Researcher: The target is a bacterial carboxymuconolactone decarboxylase-like domain-containing protein: MSDDADLKELTRRTARRLFHSLPAGSVGYETWKRFDKTLARELSMFFTGRLYSREVISQQQRELCAVASLTVLHRPHELHAHIHAALNVGASRQQVAEVIFQQVTYGGMPVVVAALDVYARVLGERGEPFPAEEAEPRPPRAGHPRTEPGSRSPLQ

The starting design is a 94-residue minibinder: MSEEEIKKKLREILKEILKIFEKVSNEPWFKGLEEEIDKVDSVEDFIYYVNEFGKALARNRSKLSDEDIEKLYEYLDQAYALLEEISGEPVWLR

This is the structural model for those sequences.
């Protein structure tokens, strides 16, 4: 069994755990592939496989650091992907909010507001409540049927 | 494994994934899905369903036990590996 096969498996496992909720094009593979498929794969093997699989810090810590950095850098596309990843590896909704709030100290109000708008979109895509709503749980509506996500065919 | 054997295994995996979600959710998307899974034959359609189940994991995470979340990760990993075998592409990259 080759070292390349082991790295490929590690990359797949890491990508699945981080990005299983994201469409194609969210992280960069599809963009890079349009220009050089071999390089796109090599970059993914390095970043997702070798770098993001390291365990010196936990996956949750790694993703919360990414959320902090991408907030201050004002990178909403990349931030969208890494908020999903943070939640996928078990960071709480409150933890993600707290990390974003703290960046007002370093990047000021506009980058934090932009990041919270991205976070709101991620929560909508996931069907999850805002963290403040979780802190004050509401009883289920009596007698009301559960509202289902879209009525579209599974083949859409 | 032949392409047809891989597709048969993919259908089995997708049905196992569906059973896990049906324990915790009544989403309309799941209704009748087992029969639709039996009809899946193109690589593109297999990719579609595996990706949609990845999204379903995210939206149902709070309803699932830790054991079932790990089972879903294992099934999704197996499905992506099989899809790469028949497509020639790492369809799990984003």
């Amino acid at each position: 069994m080759s070292d390349d096969a082991d790295l490929k498996e590690l990359t797949r496992r890491t990508a699945r755990r981080l990005f299983h909720s994201l469409p194609a094009g969210s992280v960069g593979y599809e963009t890079w592939k349009r220009f050089d498929k071999t390089l796109a794969r090599e970059l993914s093997m390095f970043f997702t496989g070798r770098l993001y699989s390291r365990e010196v810090i936990s996956q949750q810590q790694r993703e919360l650091c990414a959320v902090a950095s991408l907030t201050v850098l004002h990178r909403p596309h990349e931030l969208h992907a890494h908020i999903h990843a943070a939640l996928n590896v078990g960071a709480s909704r409150q933890q993600v909010a707290e990390v974003i709030f703290q960046q007002v100290t370093y990047g000021g109000m506009p980058v934090v507001v932009a990041a919270l708008d991205v976070y709101a979109r991620v929560l909508g895509e996931r069907g999850e409540p805002f963290p403040a709503e979780e802190a004050e749980p509401r009883p289920p509506r009596a007698g009301h049927p559960r509202t289902e996500p879209g009525s579209r065919s599974p083949l859409q | 494994m032949s392409e047809e054997e891989i597709k048969k295994k993919l259908r089995e995996i997708l049905k196992e994934i569906l059973k896990i979600f049906e324990k915790v959710s009544n989403e309309p998307w799941f209704k009748g899905l087992e029969e639709e899974i039996d009809k899946v034959d193109s690589v593109e359609d297999f990719i579609y369903y595996v990706n949609e189940f990845g999204k379903a994991l995210a939206r149902n995470r709070s309803k699932l036990s830790d054991e079932d979340i790990e089972k879903l990760y294992e099934y999704l990993d197996q499905a992506y590996a099989l899809l790469e075998e028949i497509s020639g592409e790492p369809v799990w990259l984003r």

Where do they meet?

Modeller: The binder's third and fourth helices and its tail lie against a basic target helix bearing Lys8, Arg12 and Arg17, the following loop from His20 to Gly28, and neighbours including Arg41 and Asn88. All structures and binding outcomes here are predictions rather than measurements.

Researcher: The first round puts phenylalanine in place of Tyr49 and threonine in place of Ala58, both in the binder's third helix. Tyr49 rests on target Leu155, while Ala58 grazes target His20 and Asn88. How is the thermodynamic favourability of binding affected?

Modeller: It is predicted to fall sharply, and no reliable pose emerges. Threonine may crowd its neighbours, but the lost tyrosine hydroxyl could also matter. The starting design remains our reference, the best so far, on which each round builds.

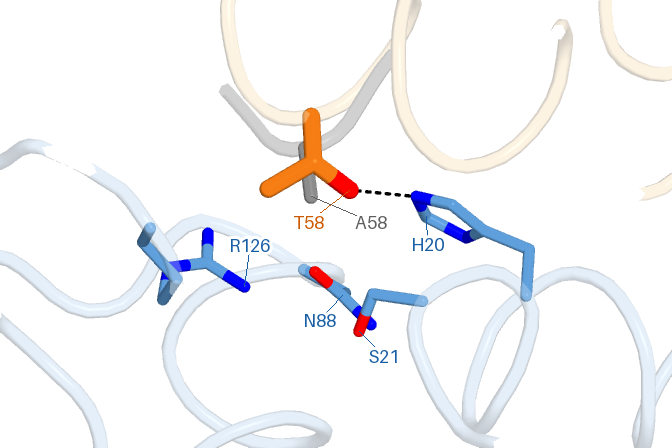
Threonine in place of Ala58 near target His20, Ser21 and Asn88, with the old side chain gray, the new one orange and target residues blue. Here and below, any dashes link polar atoms that lie close in one sampled model; some don't hold up in repeat predictions, and the text doesn't count them.

Researcher: Next come histidine in place of Asp77, which salt-bridges target Arg12 from the fourth helix, and lysine in place of Leu93, a tail residue against target Tyr29 and Ser44. How does recognition change?

Modeller: Predicted recognition worsens, leaving the binder's placement uncertain. Losing a charge pair and putting a charge into a packed position are both plausible costs.

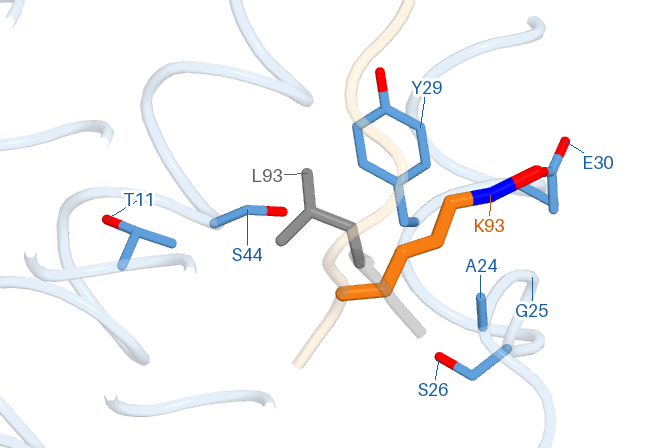
Lysine in place of Leu93, near target Tyr29 and Ser44.

Researcher: What happens with arginine in place of Glu89 and proline in place of Arg94? In the tail, Glu89 pairs with target Lys37 and Arg41, while Arg94 hydrogen-bonds to the backbone of target Gly25 through Val27.

Modeller: Binding is expected to drop steeply, with no convincing pose. Arginine probably repels the basic patch, and proline lacks a backbone NH to donate.

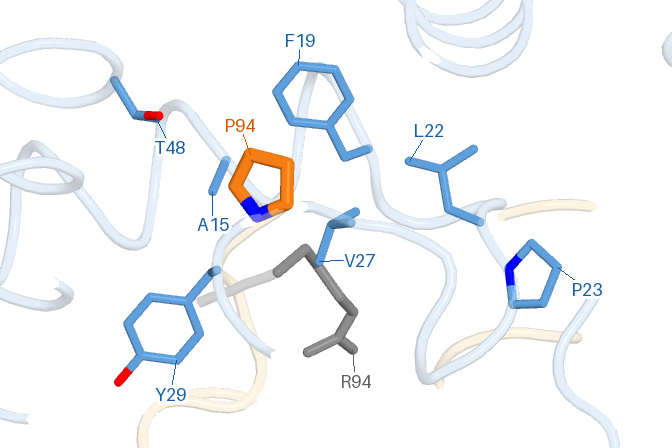
Proline in place of Arg94, near target Leu22, Pro23 and Val27.

Researcher: Tighter or looser with valine in place of Ala58, beside target His20, and leucine in place of Arg94, which holds the target loop?

Modeller: Much looser, by prediction, and no arrangement is trustworthy. Position 58 may lack room for branching, or the tail may need a polar end.

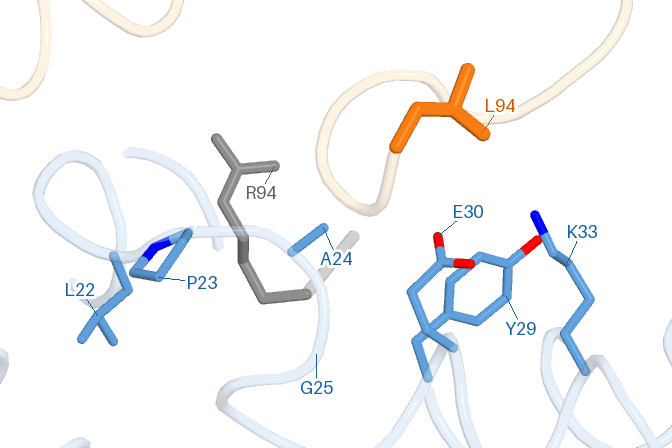
Leucine in place of Arg94, overlaid on the earlier pose near target Leu22 through Gly25.

Researcher: What is the net effect of glutamine in place of Glu84, the fourth-helix partner of target Lys8, and aspartate in place of Glu89, the partner of target Lys37 and Arg41?

Modeller: A net loss in predicted binding. The pose shifts, Gln84 has no lasting partner, and Asp89 turns to target Tyr29 and Lys33. Losing the original salt bridges and some tail backbone bonds probably outweighs those new contacts.

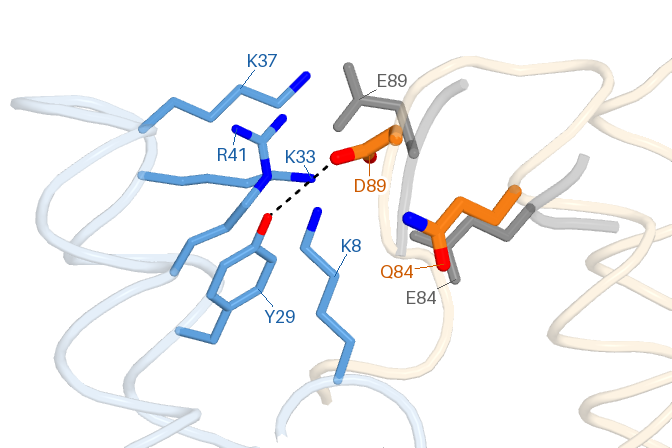
Aspartate in place of Glu89 and glutamine in place of Glu84, with target Lys8, Tyr29 and Lys33.

Researcher: Now methionine in place of Leu57 and phenylalanine in place of Tyr73. Both helical residues touch target His20, and Tyr73 also meets target Arg17 and hydrogen-bonds to the Asn88 backbone. Is binding more or less favourable?

Modeller: It is essentially unaffected in the prediction, so neither change is kept. Both replacements still touch target His20 in a shifted pose, and Phe73 lies along target Arg16 and Arg17. The hydroxyl bond seems dispensable.

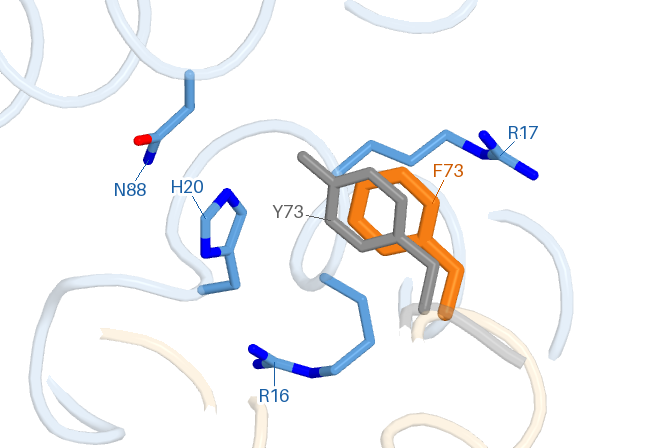
Phenylalanine in place of Tyr73, with target Arg16, Arg17, His20 and Asn88.

Researcher: How does recognition respond to serine in place of both Pro90, which leans on target Arg41, and Leu93, which meets target Tyr29 and Ser44?

Modeller: Modelled recognition worsens, without a dependable pose. The serines probably leave the tail more flexible and short of nonpolar surface.

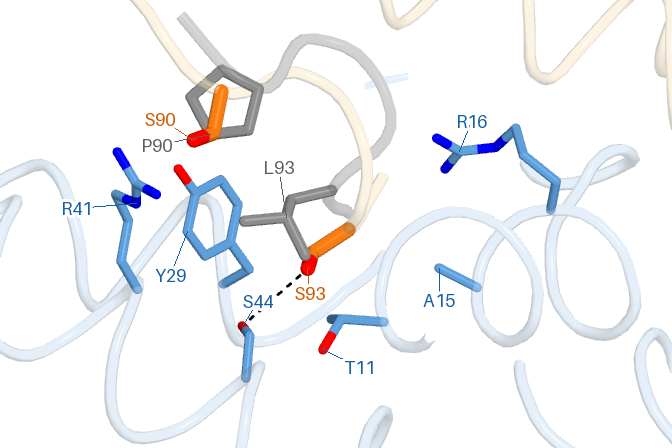
Serine in place of Leu93 and Pro90, near target Tyr29, Arg41 and Ser44.

Researcher: What happens with glycine in place of Ala81, against target Arg12, and glutamine in place of Glu84, paired with target Lys8?

Modeller: Predicted binding falls heavily, and the pose is unresolved. Glycine may destabilise the fourth helix. Both rounds containing Gln84 lose ground, though neither isolates it.

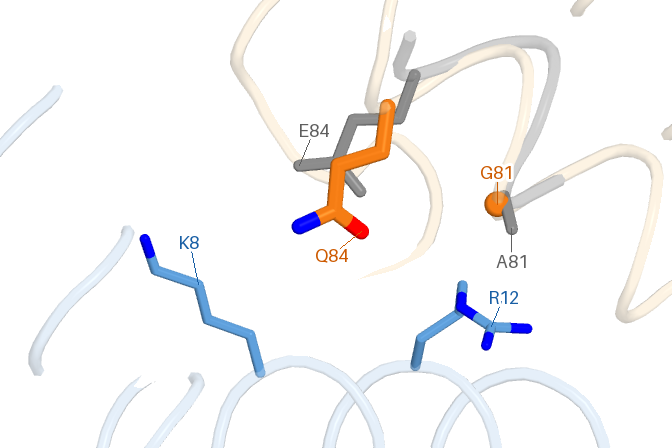
Glutamine in place of Glu84 and glycine in place of Ala81, with target Lys8 and Arg12.

Researcher: Tighter or looser with leucine in place of Tyr73, which contacts target Arg17, His20 and Asn88, and aspartate in place of Gly88, a loop residue brushing target Arg41?

Modeller: Tighter, as modelled, and both changes enter the reference. The pose shifts, Leu73 lies against target Arg16, Arg17 and His20, and binder Glu89 gains a salt bridge to target Lys33. Asp88 only skims target Lys37. Leucine may suit the arginines' nonpolar stems while aspartate complements the positive surroundings, but their effects cannot be separated.

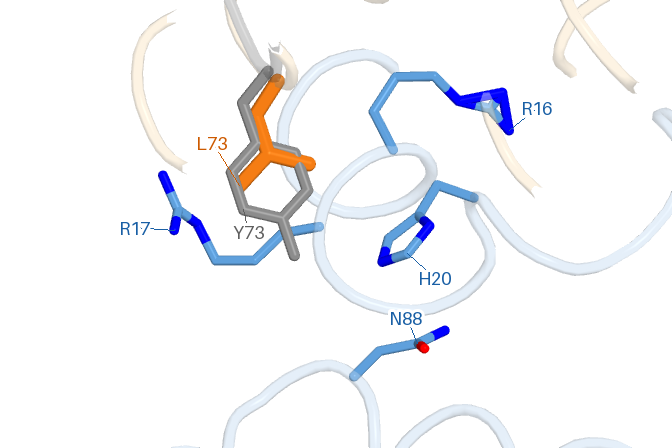
Leucine in place of Tyr73, with target Arg16, Arg17, His20 and Asn88.

Researcher: What is the net effect of phenylalanine in place of both Trp29 and Val91? Trp29, in a binder loop, has no lasting target contact, and Val91 just reaches target Ala24.

Modeller: No appreciable effect is predicted, so the reference stands. Phe29 remains unengaged, while Phe91 covers target Ala24 and bonds backbone to backbone with target Gly25. Those added contacts bring no evident benefit here.

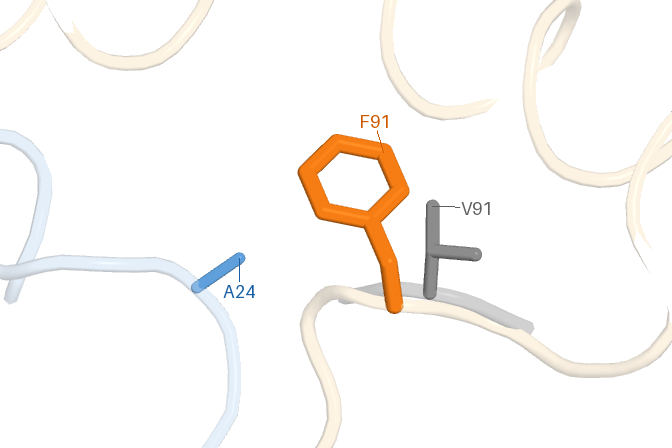
Phenylalanine in place of Val91, beside target Ala24.

Researcher: In the third helix, Gly54 hydrogen-bonds through its backbone to target His20, and Arg61 bonds to the backbone of target Asn88. How do threonine in place of Gly54 and tyrosine in place of Arg61 affect favourability?

Modeller: Computed favourability plunges, with no credible pose. Threonine may obstruct the close approach glycine allows, and tyrosine may fail to reproduce arginine's bond.

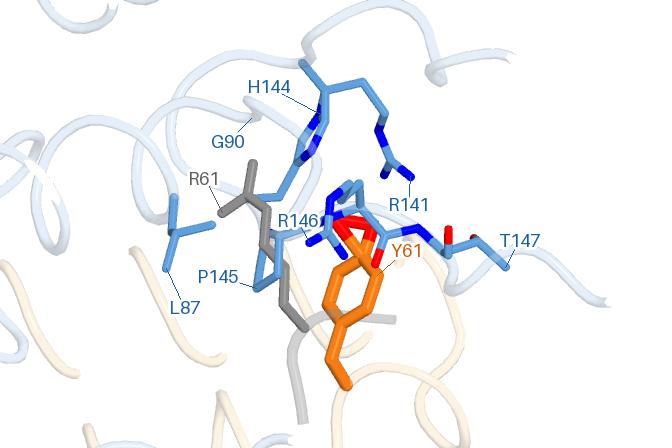
Tyrosine in place of Arg61, near target Leu87 and Gly90.

Researcher: How is recognition altered by histidine in place of Asn51, a third-helix residue skimming the target loop, and glutamate in place of Leu73, against target Arg16, Arg17 and His20?

Modeller: It is predicted to worsen. His51 hardly reaches target His20. Glu73 pairs with target Arg16, but the binder shifts, breaking the bridges from its Glu70 and Asp77 to target Arg17 and Arg12. A new charge pair apparently can cost existing ones.

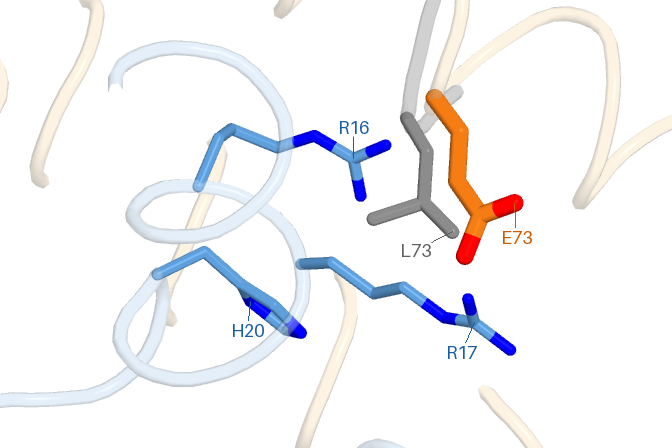
Glutamate in place of Leu73, with target Arg16, Arg17 and His20.

Researcher: What happens with glutamate in place of Asn51 and glutamine in place of Arg94? Asn51 only skirts the target loop, while Arg94 now contacts target Phe19 and Leu22 and bonds to the target backbone at Pro23 and Gly25.

Modeller: Predicted binding goes up, and both changes are carried forward. Glu51 hydrogen-bonds to the backbone of target Ala24. Gln94 bonds its side chain to target Gly25 and its backbone to target Val27, Gly28 and Tyr29. Together they seem to match the loop's exposed backbone better.

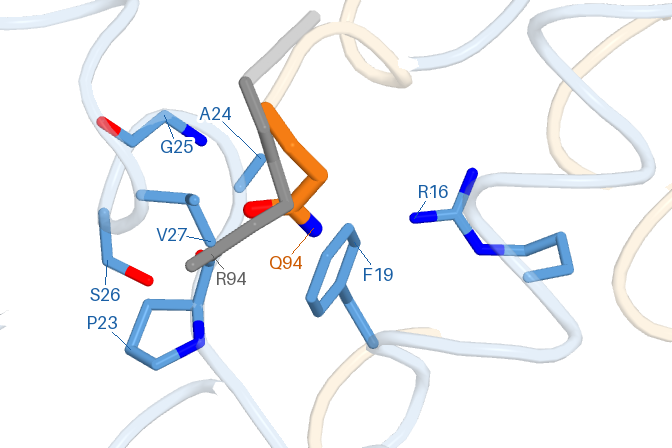
Glutamine in place of Arg94, with target Phe19, Ala24, Gly25 and Val27.

Researcher: Tighter or looser with glutamate in place of Gly54 and serine in place of Arg61, the partners of target His20 and Asn88?

Modeller: Far looser in the prediction, with no settled placement. Crowding at position 54 is again plausible, and serine is probably too short to reach target Asn88.

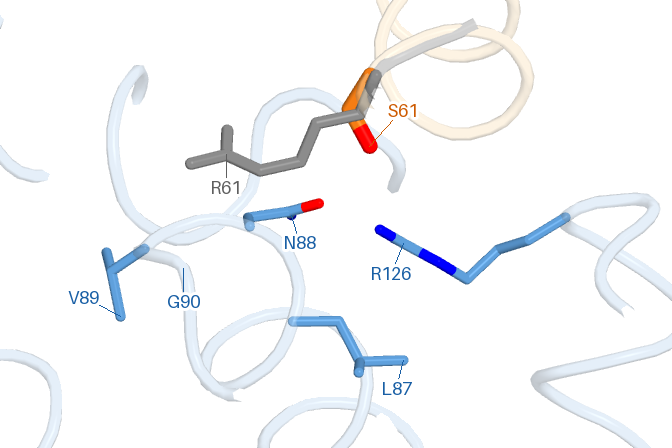
Serine in place of Arg61, overlaid on the earlier pose near target Asn88 and Arg126.

Researcher: What is the net effect of tryptophan in place of Leu57, against target His20, and phenylalanine in place of Tyr80, a fourth-helix residue against target Arg12 and Arg16?

Modeller: A net loss in computed binding. Trp57 touches target Arg16 and His20, while Phe80 keeps only Arg16. Binder Gly54 and Lys55 lose their hold on target His20 and Ser21, so the bulky indole may be wedging the third helix away.

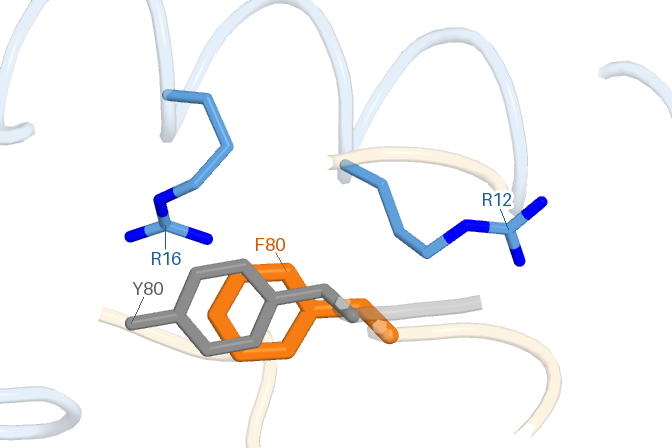
Phenylalanine in place of Tyr80, with target Arg12 and Arg16.

Researcher: Asp77 now pairs with target Arg12 and Arg13, and Leu93 contacts target Gly25, Tyr29 and Arg41. How do tyrosine in place of Asp77 and valine in place of Leu93 affect favourability?

Modeller: It is predicted to drop greatly. Tyr77 still touches both arginines but cannot form salt bridges. Val93 moves to target Phe19, and binder Gln94 loses bonds to the target loop. Lost charge pairing and a displaced tail may both contribute.

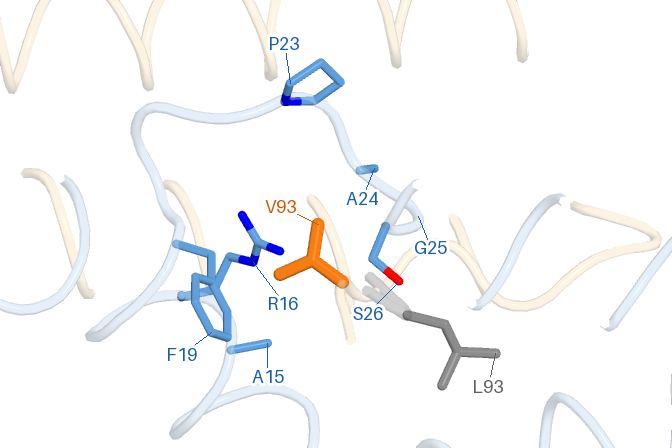
Valine in place of Leu93, near target Phe19 and Gly25.

Researcher: How does recognition change with leucine in place of Gly54, bonded to target His20, and tryptophan in place of Glu74, which grazes target Arg13 from the fourth helix?

Modeller: Predicted recognition worsens severely, and no pose is reliable. Every replacement of Gly54 accompanies a large loss, suggesting little room there, although each comes with another change.

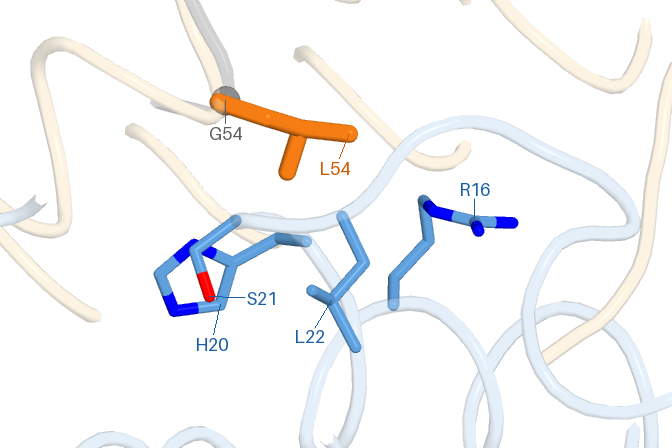
Leucine in place of Gly54, overlaid on the earlier pose near target His20 and Ser21.

Researcher: What happens with leucine in place of Ile47, a third-helix residue without a regular target partner, and phenylalanine in place of Val91, which brushes target Ala24?

Modeller: Binding is expected to rise, and both changes are kept. Phe91 rests on target Ala24 and binder Glu51 gains contact with target Pro23, though binder Glu89 loses target Lys37. Leu47 stays off the interface. Since Phe91 brings no gain in its earlier pairing, the benefit may depend on Leu47 adjusting the helix or on the Glu51 and Gln94 now present.

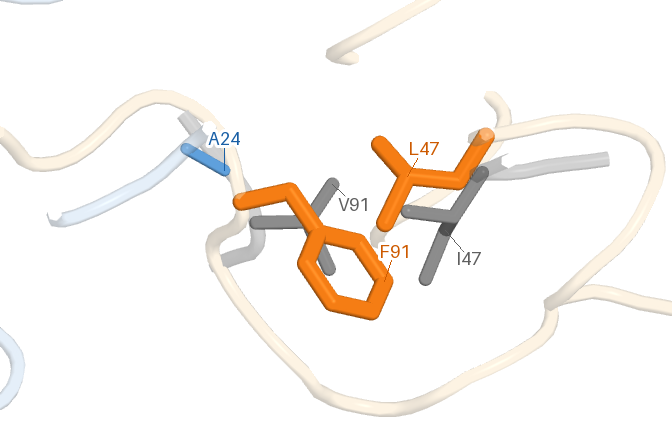
Phenylalanine in place of Val91 and leucine in place of Ile47, with target Ala24.

Researcher: Which design is best overall?

Modeller: The one carrying Leu47, Glu51, Leu73, Asp88, Phe91 and Gln94: MSEEEIKKKLREILKEILKIFEKVSNEPWFKGLEEEIDKVDSVEDFLYYVEEFGKALARNRSKLSDEDIEKLLEYLDQAYALLEEISDEPFWLQ

It is predicted to bind far better than the start, with a confidently modelled interface.

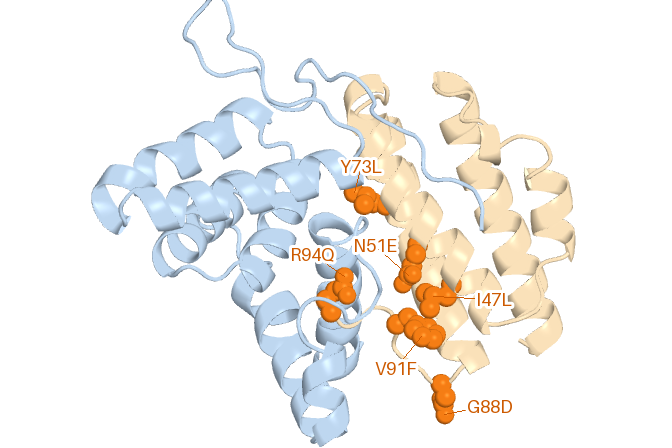
The final complex, with the target pale blue, the binder pale orange and side chains that differ from the start as orange spheres.

Researcher: What does this target want from a binder?

Modeller: The predictions favour acids facing its basic surface: binder Glu70 for target Arg17, Asp77 for target Arg12 and Arg13, Glu84 for target Lys8, and Glu89 for target Lys33. Around target His20 they favour a tiny Gly54 and nonpolar side chains at binder positions 57 and 73, with the long Arg61 reaching target Asn88.

In the tail, they favour hydrophobic packing, with Phe91 on target Ala24, Trp92 on target Thr11, Arg12 and Met45, and Leu93 on target Tyr29. Polar side chains at binder positions 51 and 94 hydrogen-bond to the target loop's backbone.

Because the changes come in pairs, individual rules remain inferences. Still, the predictions argue against added bulk at binder positions 54 and 58, tryptophan at 57, an acid at 73, removing the paired acids, or making Leu93 smaller or polar.